# Shaping a minibinder interface against a heavy metal-binding domain protein

The target was a heavy metal-binding domain-containing protein from Pseudomonadota, possibly a single domain of it: MRLLTTPTLDEPHEKGEMVYACAISGANIIRDVREAIVNTVGGRMTKYEALLDKTIGYALDALAQRAADLGYDGVLDIRLSHPTITHGALEVVATGTGFRVRKPAA

The starting design was a 64-residue minibinder: SKAVEAILRAAFRYFLAVAAKYKDVNLAARWNKDDPKLLDGDLEYTDKDGKTVFEKVLIPIPPN

Computed backbone of the complex, before any changes:
Amino acid sequence: MRLLTTPTLDEPHEKGEMVYACAISGANIIRDVREAIVNTVGGRMTKYEALLDKTIGYALDALAQRAADLGYDGVLDIRLSHPTITHGALEVVATGTGFRVRKPAA
Amino acid sequence: SKAVEAILRAAFRYFLAVAAKYKDVNLAARWNKDDPKLLDGDLEYTDKDGKTVFEKVLIPIPPN
């Protein structure tokens, strides 16, 4: 499964439909990071960065699985967004265009 | 968009139900390939014994 932020790729392909997925991660650590805006928060900032990276990874994995379920070879034009539905939760939405690589003539 | 909002809202409701019982909850969700009224969810949480649990779940999208 190929995940790309570019709108095209250099090999013959056909674009399909939009695909999307989301991930949601726990509330309390996000609130703790916001409250502790201090120079001594290296460990807390590291925890926030790790949670964000994990949440993005989960969203991209779910996007890849959705594309695979629809029979795509990958996803082009991937965009990430973090809508705020509720305070204290980290929410990531991943969107993109599914694509199929053209079969070789043989 | 309305479809993205529906997915996020349904996933968030499920997330809150789990977060009421367990800690360190993470949920990833996508539309089910066979039923547009369902999400496939990958759930992670810490159980009462402190063990990290991974579960696959089906999440209904409300009709409205």
């Amino acid at each position: 499964m190929r995940l790309l932020t570019t709108p095209t790729l250099d090999e013959p392909h056909e674009k399909g439909e939009m695909v999307y997925a989301c991930a949601i991660s726990g509330a309390n650590i996000i609130r703790d990071v916001r409250e502790a805006i201090v120079n001594t928060v290296g460990g807390r900032m590291t925890k926030y960065e790790a949670l964000l990276d994990k949440t993005i990874g989960y969203a991209l994995d779910a996007l890849a699985q959705r594309a695979a379920d629809l029979g795509y070879d990958g996803v082009l034009d991937i965009r990430l967004s973090h809508p705020t539905i509720t305070h204290g939760a980290l929410e990531v939405v991943a969107t993109g265009t599914g694509f199929r690589v053209r079969k070789p003539a043989a | 968009s309305k479809a993205v909002e529906a997915i996020l809202r349904a996933a968030f409701r499920y997330f809150l139900a789990v977060a009421a019982k367990y800690k360190d909850v993470n949920l990833a969700a996508r539309w089910n390939k066979d039923d547009p009224k369902l999400l496939d969810g990958d759930l992670e949480y810490t159980d009462k014994d402190g063990k990290t649990v991974f579960e696959k779940v089906l999440i209904p999208i409300p009709p409205n």

The site centred on a target strand running from Tyr20 to Ser25. The binder's first strand and the loop before it paired with this edge, making backbone hydrogen bonds from binder Val25, Leu27 and Ala29 to target Gly26, Ile24 and Cys22, respectively. The binder's first helix covered a largely hydrophobic patch that included target Tyr20, Cys22, Ile24, Pro83, Ile85 and Val93. Its first two strands also met a more polar, helical surface bearing target Lys54, Tyr58, Gln65, Arg66 and Asp69.

All structures here were predicted, and every binding outcome was computed from their interfaces rather than measured. Each round compared a binder variant with the baseline, meaning the best design up to that point.

## The binder helix and the target's hydrophobic patch

Round 1 tested Val4Met+Phe54Tyr, and predicted binding was essentially unchanged. Binder Val4 had rested against target Tyr20 and Val93, and the longer methionine kept both contacts while reaching target Thr95. In the binder's third strand, Phe54 had grazed target Tyr58, whereas tyrosine made no consistent contact. The extra reach brought no net benefit in this pairing, so the starting design remained the baseline.

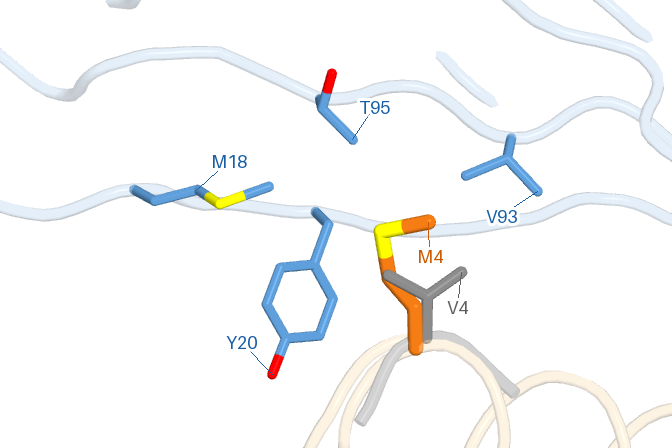
Val4Met beside target Tyr20, Val93 and Thr95, with the old side chain in gray, the new one in orange and target residues in blue. In every panel, a dashed line is a polar contact in that particular model; the description keeps to bonds found in a majority of the models.

In round 2, Phe15Gln was predicted to bind worse. The phenylalanine ring had extended from the binder helix over target Ile24, Ser25 and Gly26, and with glutamine the binder could not be placed reliably. A flexible, polar amide was probably a poor replacement for a broad nonpolar cover at the end of the target strand. Phe15 stayed.

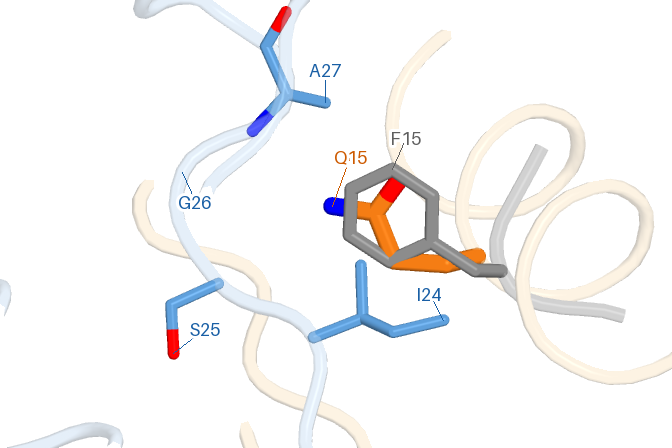
Phe15Gln with target Ile24, Ser25, Gly26 and Ala27.

Ala3Val, in round 3, was expected to reduce affinity. Binder Ala3 had set its methyl group against target Tyr20, and the valine variant gave no dependable model of the complex. Valine branches close to the backbone and suits helices less well than alanine, so either crowding or a less stable helix could have been responsible. The substitution was dropped.

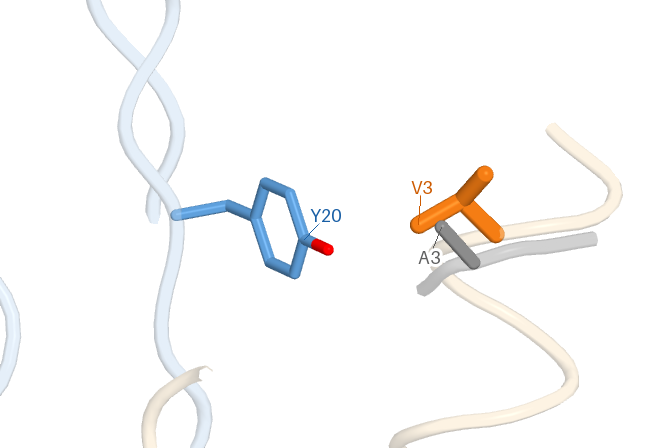
Ala3Val next to target Tyr20.

## The pairing strand and the surroundings of target Tyr20

Round 4 introduced Arg30Tyr, which left predicted affinity about where it was. Binder Arg30 had lain along target Ala62, Gln65 and Arg66 and formed a salt bridge with target Asp69. Tyrosine lost the bridge but kept the other contacts and added target Ala21, while binder Leu8 lost touch with target Ile85. Packing by the ring may have compensated for the missing charge pair. The baseline did not change.

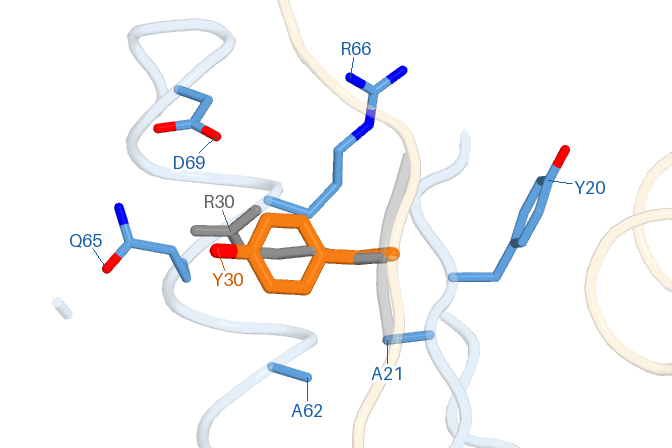
Arg30Tyr among target Ala21, Ala62, Gln65, Arg66 and Asp69.

With Val4Ala+Trp31Pro in round 5, predicted binding was far stronger. Alanine at binder position 4 only brushed target Tyr20 and Val93, where valine had made fuller contact. Proline, like the tryptophan before it, sat against target Tyr20 and Arg66 and kept a backbone hydrogen bond to Arg66. Binder Arg30 also drew away from target Ala62.

These contacts did not explain the gain. Proline restricts the backbone and might have steadied the end of the binder strand, but this round alone could not separate the two substitutions. Both entered the new baseline.

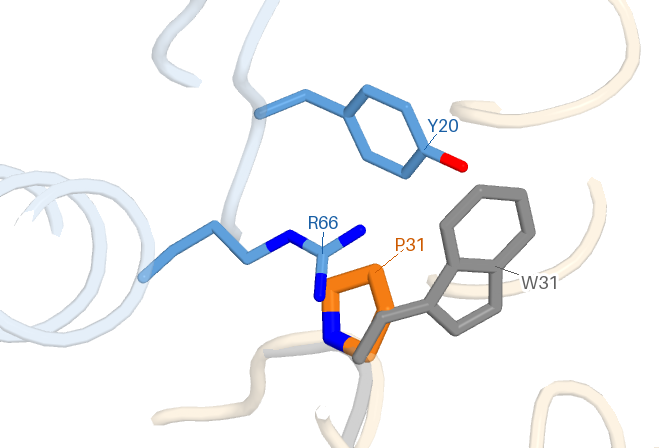
Trp31Pro with target Tyr20 and Arg66.

Round 6 combined Ile7Glu+Arg30Ala, and the variant was predicted to bind far worse. In the baseline, binder Ile7 had covered target Tyr20, Ala21 and Cys22, while binder Arg30 had met target Gln65 and Arg66 and paired with Asp69. No trustworthy bound arrangement emerged for the variant. Burying a carboxylate against a nonpolar surface is costly, and alanine offers neither arginine's reach nor its charge, so either change could have contributed. Neither was kept.

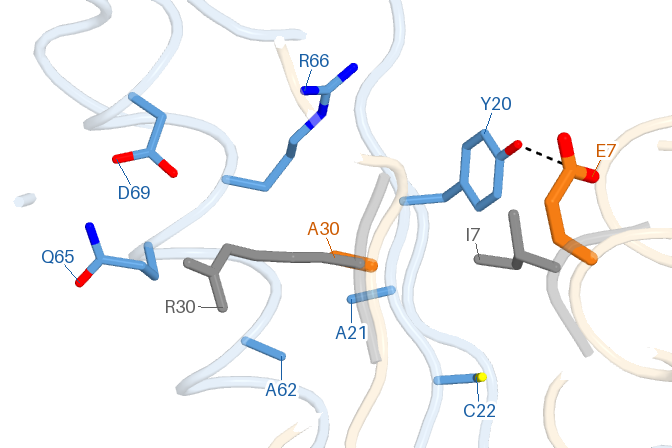
Ile7Glu+Arg30Ala with target Tyr20, Ala21, Cys22, Gln65, Arg66 and Asp69.

Leu27Trp+Ala28Tyr, in round 7, was expected to reduce affinity sharply. Binder Leu27 had been hydrogen-bonded through its backbone to target Ile24, and binder Ala28 had nestled against target Tyr58. With both enlarged, the binder's position became uncertain. The aromatic rings may have left too little room for the strands to pair, though their separate effects were unresolved. The baseline stood.

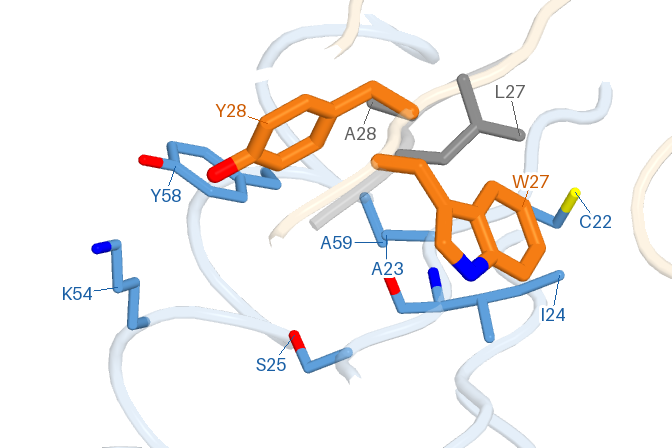
Leu27Trp+Ala28Tyr laid onto the earlier design's pose, near target Ala23, Ile24, Lys54 and Tyr58.

Round 8 made the reversion Ala4Val, with no appreciable change in predicted binding. Valine restored the fuller contact with target Tyr20 and Val93 that alanine had lacked. Because this variant differed from the starting design only by Trp31Pro, it pointed to proline as the source of the gain in round 5. Undoing one member of a pair is a useful way to assign credit. The baseline kept Ala4.

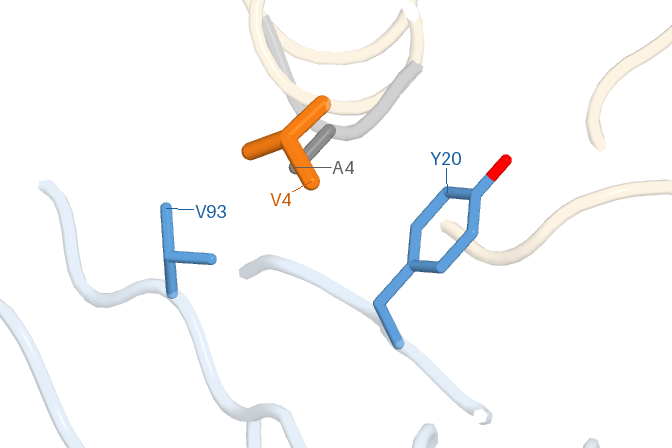
Ala4Val beside target Tyr20 and Val93.

## Around target Cys22 and Ile24

Round 9 paired Phe15Leu+Ala29Val, and predicted binding was weaker. Binder Phe15 had spanned target Ile24, Ser25, Gly26 and Ala89, but leucine reached only Ile24 and Ser25. Binder Val29 preserved the backbone hydrogen bond to target Cys22 and added side-chain contact with it. Elsewhere, binder Glu5, Phe12 and Ala28 picked up target Ile85, Ala89 and Ala23, respectively. Reduced coverage at position 15 or extra bulk at 29 may have outweighed these additions, and the pair was set aside.

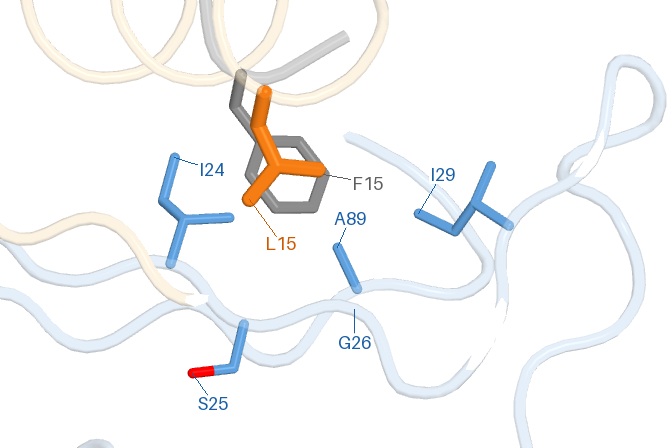
Phe15Leu with target Ile24, Ser25, Gly26 and Ala89.

The Ala29Phe variant of round 10 was predicted to bind worse. The backbone hydrogen bond to target Cys22 survived, and the new ring touched target Cys22 and Ile24. Binder Phe12 gained target Ala89, but binder Ile7 lost target Tyr20. The ring plausibly made room for itself by disturbing the binder helix, a reminder that new contacts can cost existing ones. Ala29 was retained.

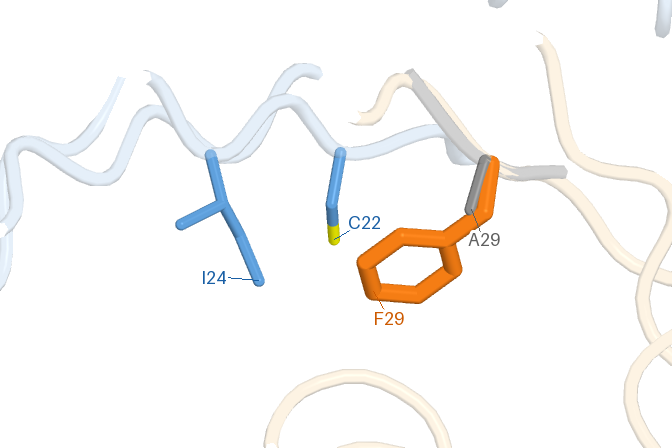
Ala29Phe beside target Cys22 and Ile24.

In round 11, Ala29Val+Arg30Tyr made predicted binding much weaker. Binder Val29 held the backbone bond to target Cys22, and binder Ala28 gained target Ala23. Tyr30 gave up the salt bridge to target Asp69 while lying against target Ala21, Ala62, Gln65 and Arg66. The contacts did not account for so large a drop. Arg30Tyr had been neutral on the starting design, which cast suspicion on valine or on the combination in this newer background. Both were discarded.

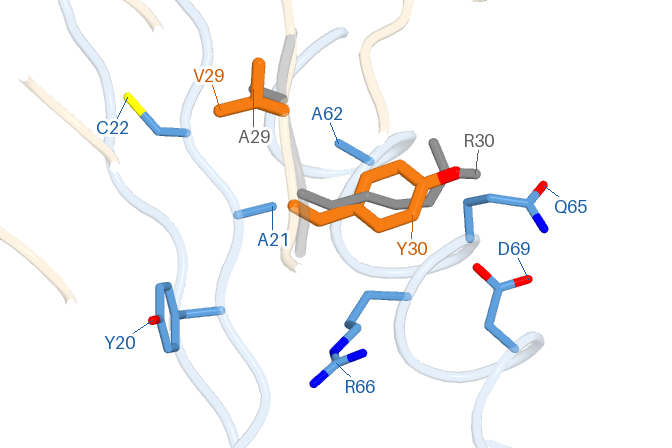
Ala29Val+Arg30Tyr with target Ala21, Cys22, Ala62, Gln65, Arg66 and Asp69.

Round 12 tried Ala11Gly, which was expected to reduce affinity. Binder Ala11 had made glancing contact with target Cys22 and Ile24, and glycine kept only the light touch on Ile24. Removing the methyl group may have left a small gap, and glycine's flexibility may also have loosened the helix. Alanine remained in the baseline.

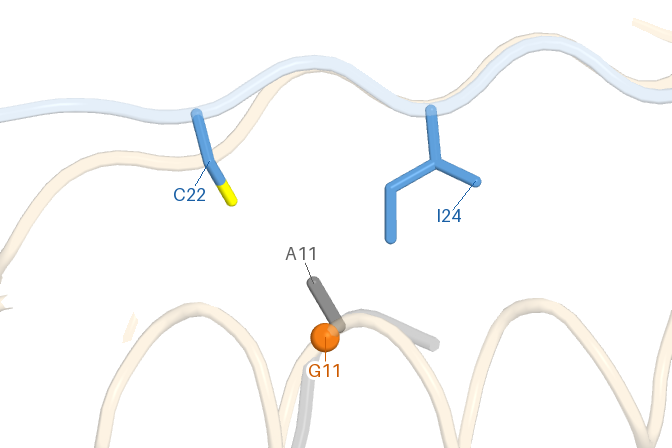
Ala11Gly near target Cys22 and Ile24.

## Along the helix face and the adjoining strand

Ile7Met, in round 13, was expected to enhance affinity. Methionine lay over the same target residues as isoleucine, namely Tyr20, Ala21 and Cys22, so the contacts alone offered no explanation. An unbranched, flexible side chain may have fitted that surface more closely while staying hydrophobic, and methionine is also well suited to helices. Met7 joined the baseline.

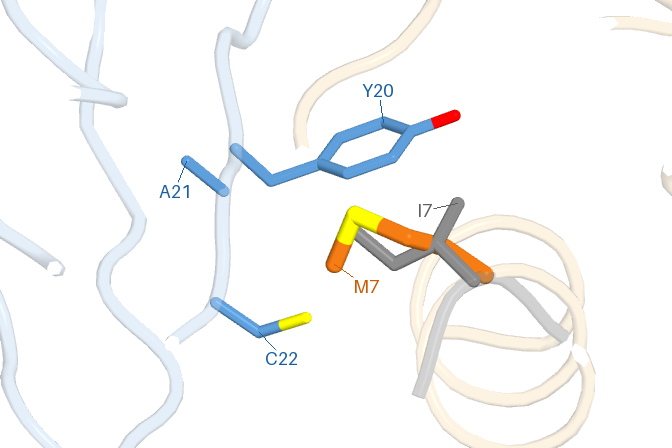
Ile7Met with target Tyr20, Ala21 and Cys22.

Round 14 brought Phe12Ala, and the design was predicted to bind better. Binder Phe12 had leaned on target Ile24 and Thr86. Alanine met target Ile85 instead, and binder Leu16, a helical turn further along, took over the contact with Thr86. Removing the ring perhaps let the helix settle more comfortably against this target loop. Ala12 was carried forward.

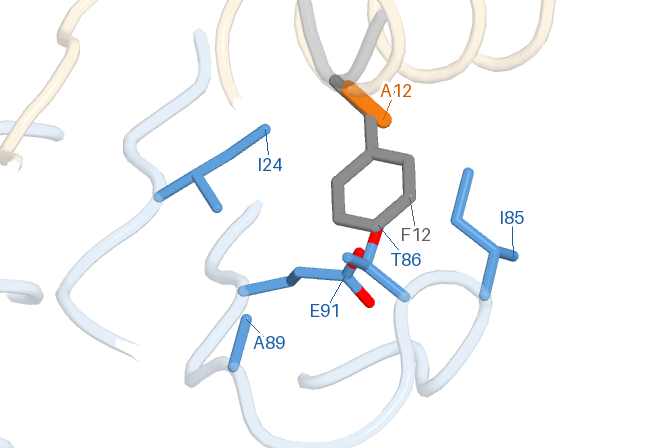
Phe12Ala among target Ile24, Ile85, Thr86 and Ala89.

For Leu27Trp in round 15, predicted binding was far weaker. The baseline had a backbone hydrogen bond between binder Leu27 and target Ile24, whereas the variant could not be positioned with any certainty. Tryptophan alone was thus enough to cause a loss like that in round 7, although the effect of Ala28Tyr remained unknown. Even a residue that binds through its backbone needs a side chain that fits, and the indole was probably too large. Leu27 stayed.

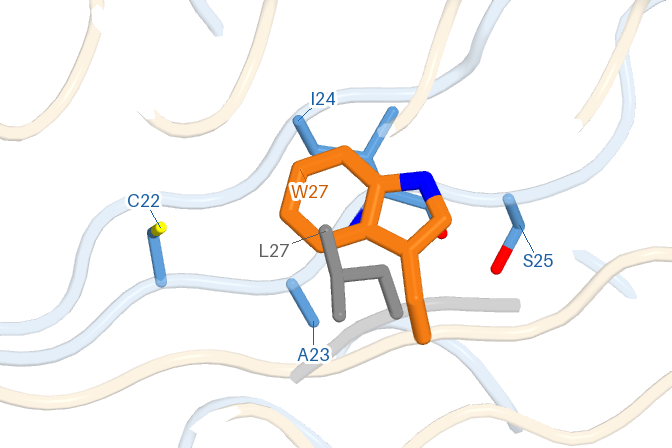
Leu27Trp laid onto the earlier design's pose, alongside target Cys22, Ala23, Ile24 and Ser25.

Round 16 tested Arg30Tyr+Leu58Lys, and predicted affinity held about level. Binder Arg30 had contacted target Gln65 and Arg66, with a hydrogen bond to Gln65 and a salt bridge to Asp69. Tyrosine traded those polar bonds for broader contact across target Ala21, Ala62, Gln65 and Arg66, echoing round 4. Binder position 58, in the third strand, had no lasting contact with the target as either leucine or lysine. Neither substitution was adopted.

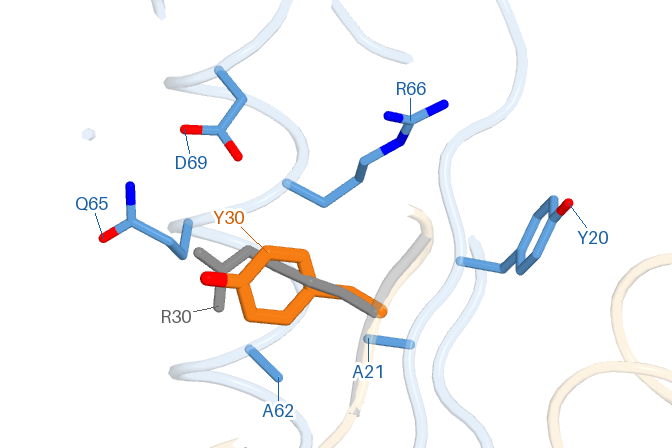
Arg30Tyr with target Ala21, Ala62, Gln65, Arg66 and Asp69.

## The interface as a whole

The best design of the series was the baseline set in round 14: SKAAEAMLRAAARYFLAVAAKYKDVNLAARPNKDDPKLLDGDLEYTDKDGKTVFEKVLIPIPPN

It carried Val4Ala+Ile7Met+Phe12Ala+Trp31Pro, had a confidently modelled interface and was predicted to bind far better than the starting design.

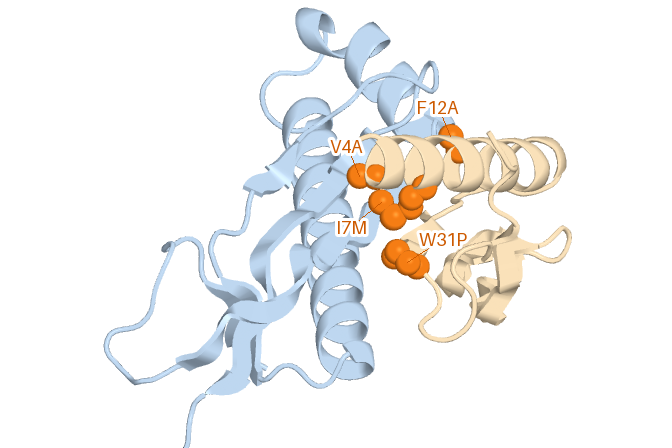
The whole final complex, with the target in pale blue, the binder in pale orange and side chains that differ from the start as orange spheres.

The predictions favored a binder that paired closely with the target strand through the backbones of its Val25, Leu27 and Ala29, with leucine at 27, alanine at 29 and proline at 31. Binder position 30 accepted arginine or tyrosine when Ala29 was present, so the salt bridge to target Asp69 appeared replaceable. Polar links from binder Asn26 to target Ser25, and from binder Glu44 to target Lys54 and Tyr58, were present in the best design but never varied.

On the binder helix, the predictions favored nonpolar side chains sized to each position: methionine at 7, phenylalanine at 15 and alanine at 3, 11 and 12, around an unchanged Leu8 on the hydrophobic patch. Position 4 took alanine or valine equally well.

The binder changes to avoid, judging by predicted binding, were large aromatics at 27 or 29, valine at 3, glycine at 11 and glutamine at 15. Glutamate at 7, leucine at 15, tyrosine at 28, valine at 29 and alanine at 30 appeared only in unfavorable pairs, so the case against each was less certain.